The target was a DUF3219 domain-containing protein from Bacillaceae.

Target sequence: MPDEIVLDGESITVGSFKHEKIEGFHKISVVFPVTSEEYHRISTLLYKGTFAVFVPELDLSFRGTIQQYFTSITDLYKQGNVGEFTLSLIELKG

Starting nanobody (VHH), numbered sequentially along the chain: QVQLQESGGGLVQPGGSLRLSCAASGTGASVDFMGWYRQAPGKERELVASILRDYGFGYAESVEGRFTISRDNVKNTLYLQMNSLKPEDTAMYYCRDELSDSWGQGTQVTVSS

Modelled complex:
Amino acid sequence: MPDEIVLDGESITVGSFKHEKIEGFHKISVVFPVTSEEYHRISTLLYKGTFAVFVPELDLSFRGTIQQYFTSITDLYKQGNVGEFTLSLIELKG
Amino acid sequence: QVQLQESGGGLVQPGGSLRLSCAASGTGASVDFMGWYRQAPGKERELVASILRDYGFGYAESVEGRFTISRDNVKNTLYLQMNSLKPEDTAMYYCRDELSDSWGQGTQVTVSS
Repeated sequence: MPDEIVLDGESITVGSFKHEKIEGFHKISVVFPVTSEEYHRISTLLYKGTFAVFVPELDLSFRGTIQQYFTSITDLYKQGNVGEFTLSLIELKG
Repeated sequence: QVQLQESGGGLVQPGGSLRLSCAASGTGASVDFMGWYRQAPGKERELVASILRDYGFGYAESVEGRFTISRDNVKNTLYLQMNSLKPEDTAMYYCRDELSDSWGQGTQVTVSS
């Protein structure tokens, strides 16, 4: 199971990973923990919306866009606390 | 500079509802990347809900299923619909523009019988 994805050169360590093809297009779904210190950085990265997606273990590259974004947050603003991002990216046509 | 003004707070009974608004104004103002935060007496300010463009949103576990974040890009206004309110939701609620790191002055929500 891949434990890393790279979005526009920014590496994210992931806790779960799923890859599918939907009508011939790549889709990845990931869940990963974030600290309170990382929340704003990761959200600012995701604000871009569209990325060169790379999954090193699979040698998988595609240009993708966010299909779904959700975060579950408990006490993230205390140092050392962990939130969880759920993210799916789907390949852009073109 | 982005300016944020919250409204809609008040006193409500447990199980009640309130809708908070946050009007964004000023040069470059948008409601594309926004958060609702709250601070109860004696506690740290905590993120309650966030919205990121049209990609999605997030909620604290304590409010999931009860609160809904939304926005109106024409009015540059962020909303928080709060249903099934509980005494532990009592706090000062702030909106934040995450892009400019701007905060509103807050609106008080008090849930008491």

All structures and changes in binding described here were predicted by computation, not measured.

## Mutant 1

Arg53Phe and Phe57Leu, both in CDR2, were expected to reduce affinity greatly, and the starting design remained the baseline. Arg53 had lain against target Tyr47 and hydrogen-bonded to its backbone, while Phe57 only grazed target residues 69 to 71. The mutant could not be placed reliably. A phenylalanine side chain cannot donate that hydrogen bond, which may have contributed.

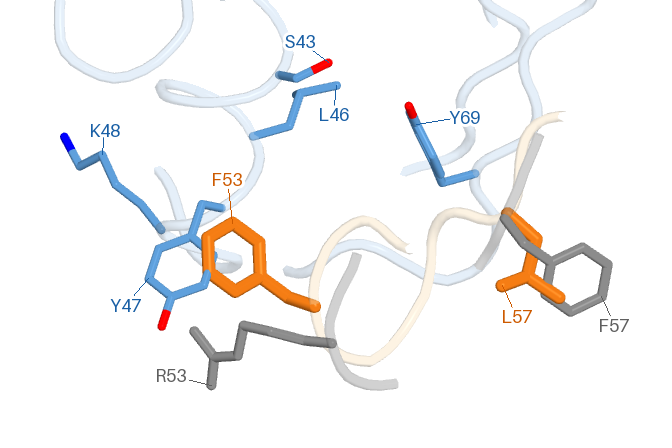
Arg53Phe and Phe57Leu overlaid on the baseline pose near target Tyr47 and Tyr69, with old side chains gray, new ones orange and target residues blue. The close-ups each come from a single predicted structure, whose polar contacts are dashed; the discussion ignores those that don't recur across predictions.

## Mutant 2

The CDR2 pair Leu52Ile and Gly58Ser was predicted to be tolerated without clear gain and was not retained. Leu52 had contacted target Leu46, Tyr47 and Tyr69, whereas isoleucine met Ser43 and Tyr47. Position 58 stayed peripheral. Binder Arg53 and Tyr55 gained hydrogen bonds to the target helix, but binder Leu47 lost contact with target Ile73, so the changes may have offset one another.

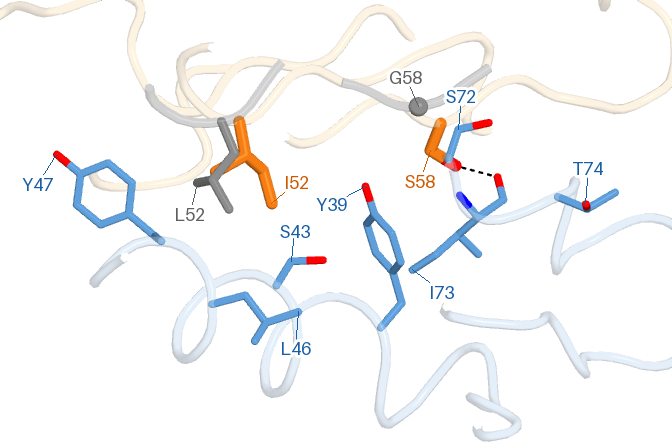
Leu52Ile and Gly58Ser with target Tyr39, Ser43, Leu46 and Tyr47.

## Mutant 3

With Gly56Arg in CDR2 and Leu99Phe in CDR3, computed binding went down. Gly56 had brushed target Tyr69, and Leu99 had rested on target Tyr47. Both replacements added bulk, but without a dependable model of the complex, crowding remained a conjecture.

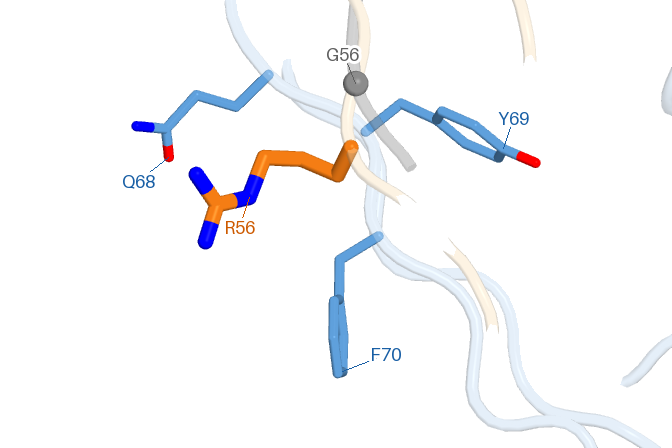
Gly56Arg beside target Gln68, Tyr69 and Phe70.

## Mutant 4

Arg53Gly and Phe57Val were disfavored by the calculation. No binding mode was well defined. Glycine removed the side chain that had engaged target Tyr47 and may have loosened CDR2, while valine replaced a ring at the margin of the target strand. Their effects could not be separated.

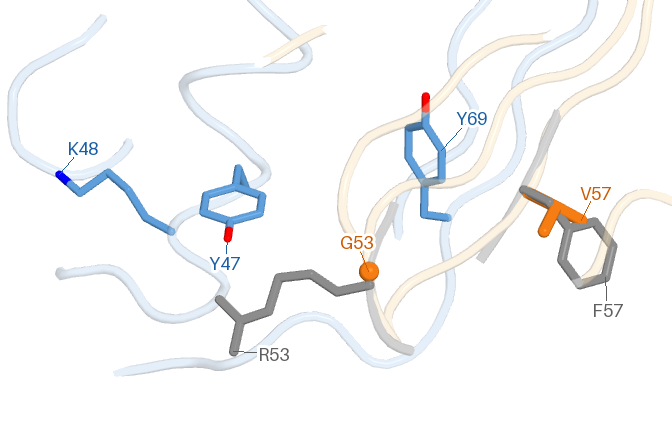
Arg53Gly and Phe57Val overlaid on the baseline pose near target Tyr47, Lys48 and Tyr69.

## Mutant 5

For Tyr55Ala in CDR2 with Glu98Met in CDR3, predicted binding was much weaker. Tyr55 had covered target Gly49 and Ile66, and Glu98 had sat against target His40, bonding to it through the binder backbone. The mutant's position was uncertain. Loss of the ring, or of a carboxylate beside the histidine, could have been responsible.

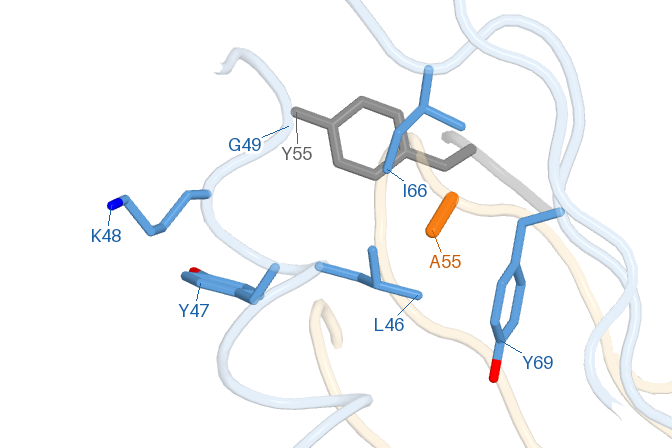
Tyr55Ala overlaid on the baseline pose near target Gly49, Ile66 and Tyr69.

## Mutant 6

Tyr55Phe and Leu99His were expected to enhance affinity, and this mutant became the baseline. Phe55 kept the contacts with target Gly49 and Ile66 and added a main-chain hydrogen bond to target Tyr69. Binder Phe57 gained a similar bond to target Thr71, while His99 lay against target Tyr47 as leucine had. Longer backbone pairing between CDR2 and the target strand plausibly explained the gain, although neither mutation was tested alone.

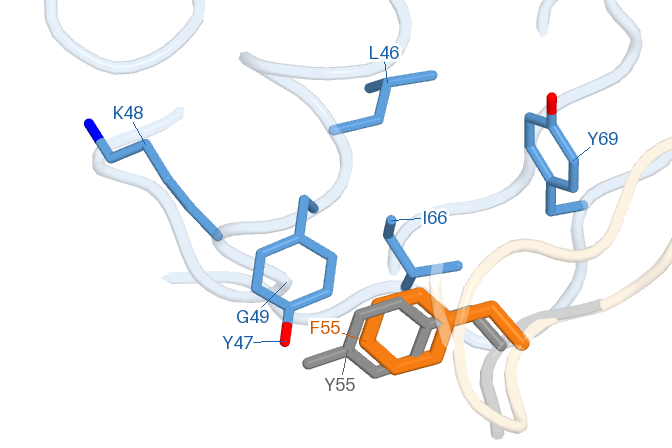
Tyr55Phe with target Gly49, Ile66 and Tyr69.

## Mutant 7

Leu52Ile with Phe55Leu made predicted binding weaker than that of the new baseline. Ile52 exchanged target Leu46 for Ser43. Leu55 touched target Tyr47 and Ile66 but lost Gly49 and the backbone bond to Tyr69. Main-chain bonds from binder Phe57 to target Thr71 and from binder Tyr59 to target Ile73 also disappeared. Because Leu52Ile had been tolerated in mutant 2, removal of the aromatic ring at position 55 was the likelier cause.

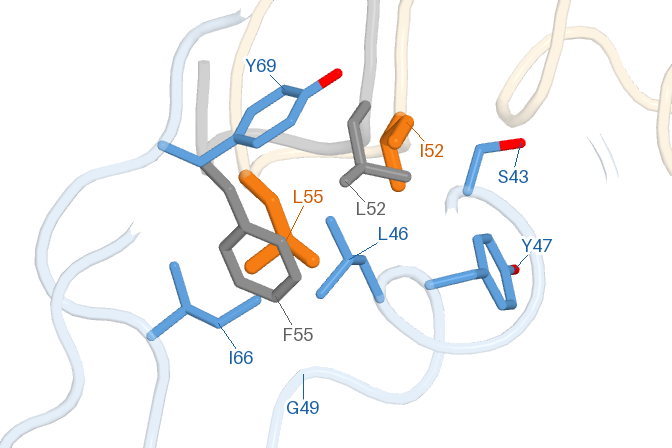
Leu52Ile and Phe55Leu with target Ser43, Tyr47, Ile66 and Tyr69.

## Mutant 8

Phe33Tyr in CDR1 and Arg53Pro in CDR2 were predicted to be severely damaging. Phe33 had nestled against target Ser43, Thr44 and Tyr47, and Arg53 had bonded to the backbone of that tyrosine. No trustworthy complex emerged. Proline lacks arginine's donor groups and restricts the loop, and the added hydroxyl at position 33 may also have fitted poorly.

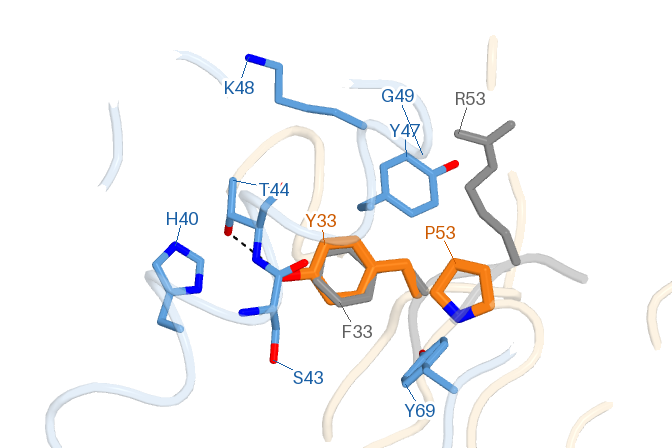
Phe33Tyr and Arg53Pro with target Ser43, Thr44 and Tyr47.

## Mutant 9

After Phe57Met and Glu98Tyr were introduced, computed binding went down sharply. Phe57 had paired with target Thr71 through the backbone, and Glu98 had engaged target His40. The new contacts could not be established. As in mutant 5, an uncharged residue replaced the glutamate, suggesting that the histidine favored an acidic neighbor, though a second mutation was present each time.

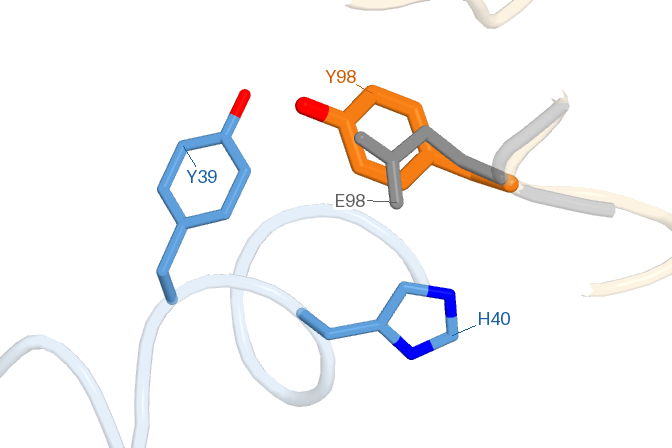
Glu98Tyr overlaid on the baseline pose near target Tyr39 and His40.

## Mutant 10

Leu52Asn and the reversion Phe55Tyr were predicted to be highly advantageous, and both joined His99 in the baseline. Where leucine had offered only nonpolar contact, Asn52 hydrogen-bonded to target Tyr69 and the backbone of target Ser43, while still touching Tyr47 and Tyr69. Tyr55 bonded to the backbone of target Leu46, Tyr47 and Gly49, as the phenylalanine side chain could not, and extended its packing to Leu46 and Tyr69. Binder Phe57 also gained a main-chain bond to target Tyr69.

The amide and hydroxyl appeared to satisfy polar groups around the end of the target helix. Tyr55 had lacked these bonds in the starting design, so Asn52 may have helped to seat it.

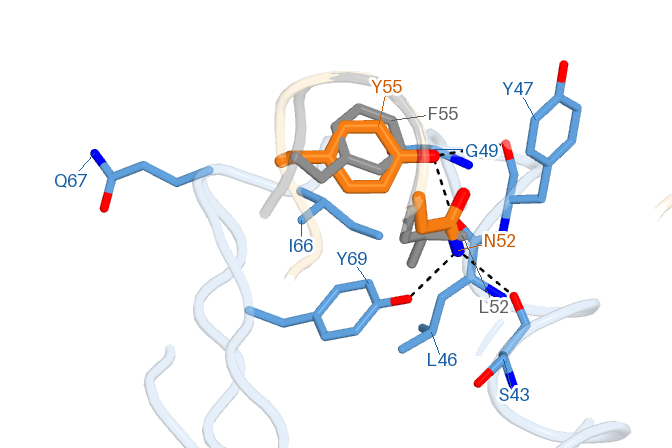
Leu52Asn and Phe55Tyr with target Ser43, Leu46, Tyr47, Gly49 and Tyr69.

## Mutant 11

The calculation strongly disfavored Asn52Gly combined with Arg96Lys in CDR3. It gave no convincing placement. Glycine removed the amide bridging target Ser43 and Tyr69, whereas Arg96 had only skimmed target His40 and lysine preserved its charge. Loss of Asn52 was therefore the more probable cause.

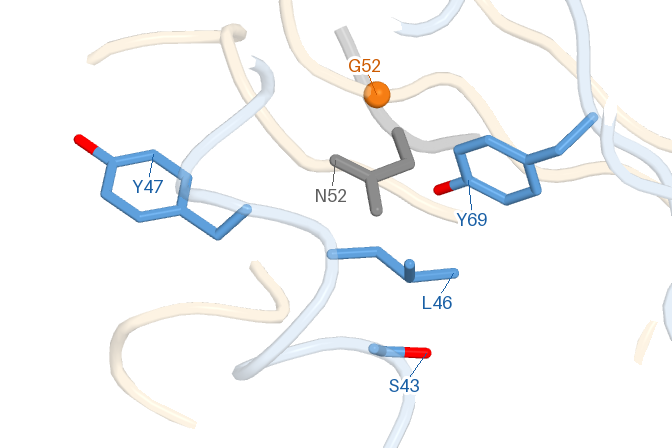
Asn52Gly with target Ser43, Leu46, Tyr47 and Tyr69.

## Mutant 12

Asp32Trp in CDR1 and Ser50Thr in CDR2 were expected to reduce affinity markedly. Trp32 still leaned on target Tyr47 but lacked the hydrogen bond that aspartate had made to it. Thr50 lost serine's bond to target Tyr39 and had no consistent target contact. Small polar side chains thus seemed to suit these tyrosines, and even threonine's extra methyl may have misdirected its hydroxyl.

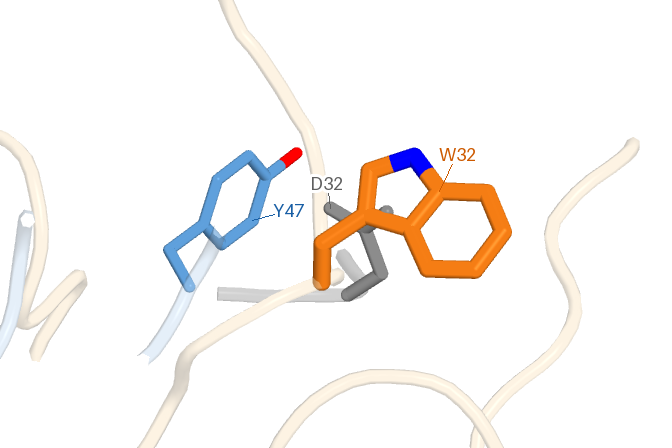
Asp32Trp beside target Tyr47.

## Mutant 13

With Phe33Ser and Asn52Glu, predicted binding was far weaker. The geometry of the complex was unresolved. Serine removed the ring that had covered target Ser43, Thr44 and Tyr47. Glutamate is longer than asparagine, is charged and has no side-chain donor, so it probably could not reproduce the bond to the target Ser43 backbone.

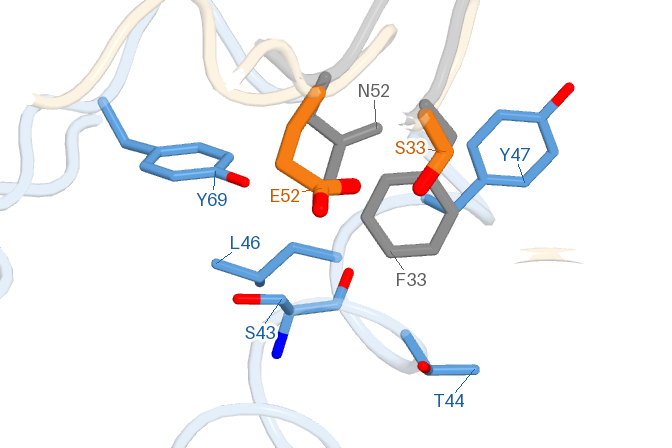
Phe33Ser and Asn52Glu overlaid on the baseline pose near target Ser43, Thr44, Tyr47 and Tyr69.

## Mutant 14

Asn52His and Tyr59Phe, both in CDR2, were predicted to be very damaging. No reliable orientation was found. Histidine may have been too bulky for asparagine's place between target Ser43 and Tyr69. Tyr59 had bonded to target Thr71 and Ile73 through its main chain, so its contacts did not explain any cost of losing the hydroxyl.

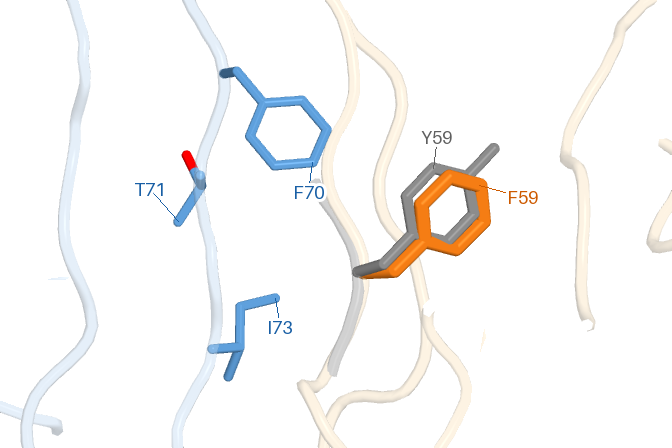
Tyr59Phe overlaid on the baseline pose near target Phe70, Thr71 and Ile73.

## Mutant 15

Phe33Asn and Phe57Leu sent computed binding steeply down. The mutant could not be positioned with confidence. Asparagine offered less nonpolar surface than phenylalanine to the target helix around Tyr47. Leu57 could in principle have kept the backbone bonds to target Tyr69 and Thr71, although every mutant that replaced Phe57 had been disfavored.

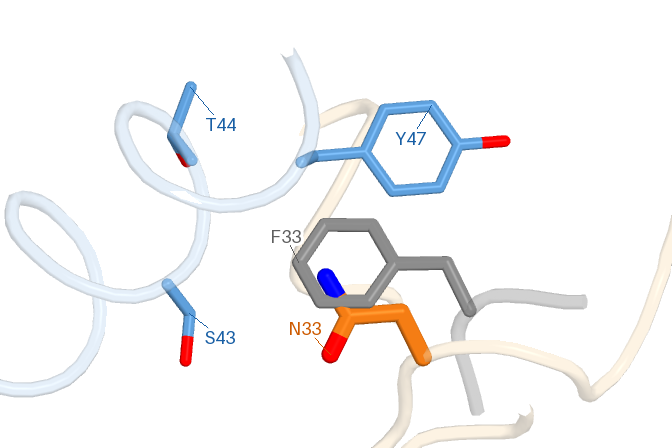
Phe33Asn with target Ser43, Thr44 and Tyr47.

## Mutant 16

Gly56Met and Tyr59Trp were heavily disfavored by the calculation. Met56 made only glancing contact with target Leu46 and Tyr69, and Trp59 kept the backbone bond to target Ile73 but not that to Thr71. Binder Tyr55 lost its bonds to target Tyr47 and Gly49, along with its packing against Gly49. The added bulk may have shifted CDR2.

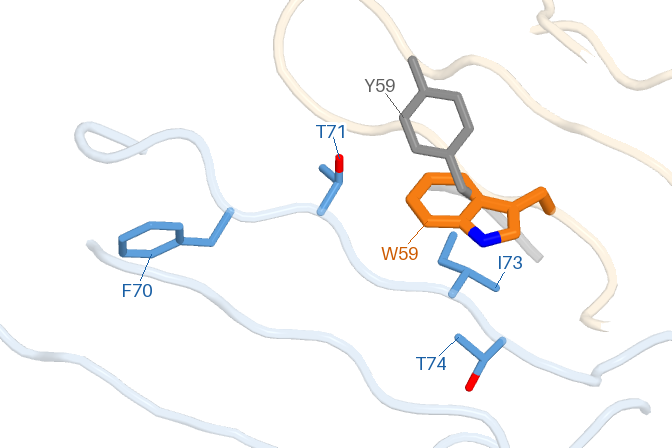
Tyr59Trp with target Phe70, Thr71, Ile73 and Thr74.

## Mutant 17

For Gly56Phe with Tyr59Val, predicted binding was much weaker. Phe56 spread over target Tyr69, Phe70 and Thr71, where glycine had hardly made contact, but Val59 lost the pairing with target Thr71 and Ile73. Binder Tyr55 and Phe57 lost their main-chain bonds to target Tyr69, and Tyr55 also lost its bond to target Gly49. The new packing apparently could not compensate for the disrupted strand pairing.

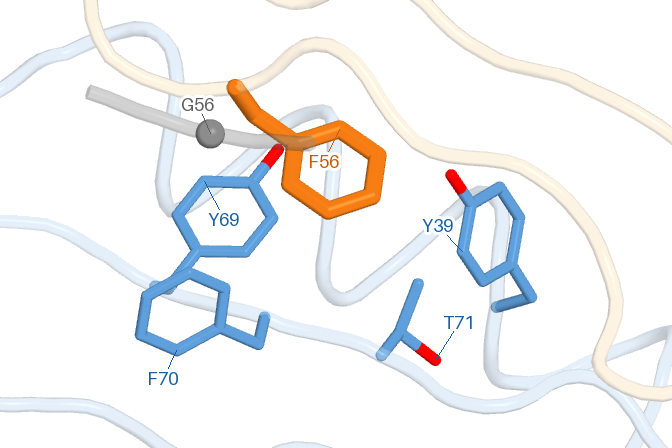
Gly56Phe with target Tyr39, Tyr69, Phe70 and Thr71.

## Final design and target preferences

Mutant 10 was the best design overall. It differed from the start by Leu52Asn and Leu99His, its interface was modelled with confidence, and its predicted binding was far stronger.

Final sequence: QVQLQESGGGLVQPGGSLRLSCAASGTGASVDFMGWYRQAPGKERELVASINRDYGFGYAESVEGRFTISRDNVKNTLYLQMNSLKPEDTAMYYCRDEHSDSWGQGTQVTVSS

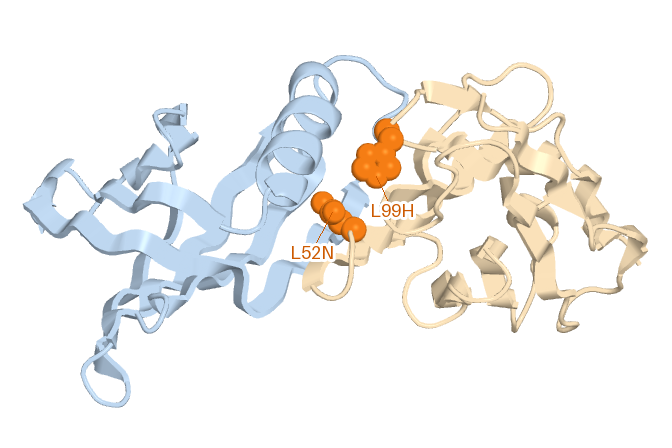
The final complex, with the target pale blue, the binder pale orange and the side chains introduced by Leu52Asn and Leu99His as orange spheres.

The predictions favored a binder that engaged both the target helix from Tyr39 to Lys48 and the strand from Ile66 to Thr74. Because mutations came in pairs, preferences at single positions remained inferences. The clearest was for a compact amide at binder position 52, bridging target Ser43 and Tyr69, together with tyrosine at 55, whose ring met target Ile66 and whose hydroxyl reached the backbone at the helix end. The main chain of binder residues 55, 57, 59 and 61 paired with target Tyr69, Thr71 and Ile73, in a segment that fared best with Gly56, Phe57 and Tyr59 retained.

On the helix, the favored design surrounded target Tyr47 with binder Asp32, Phe33, Arg53 and His99, combining hydrogen bonds with ring packing. It also offered a small hydroxyl, Ser50, to target Tyr39 and an acid, Glu98, to target His40. The calculation disfavored mutants that added bulk at binder positions 32, 50 or 56, removed the rings at 33, 55 or 57, or replaced Asn52, Arg53, Tyr59 or Glu98. Extra hydrophobic contact was not favored when it came at the expense of backbone hydrogen bonds.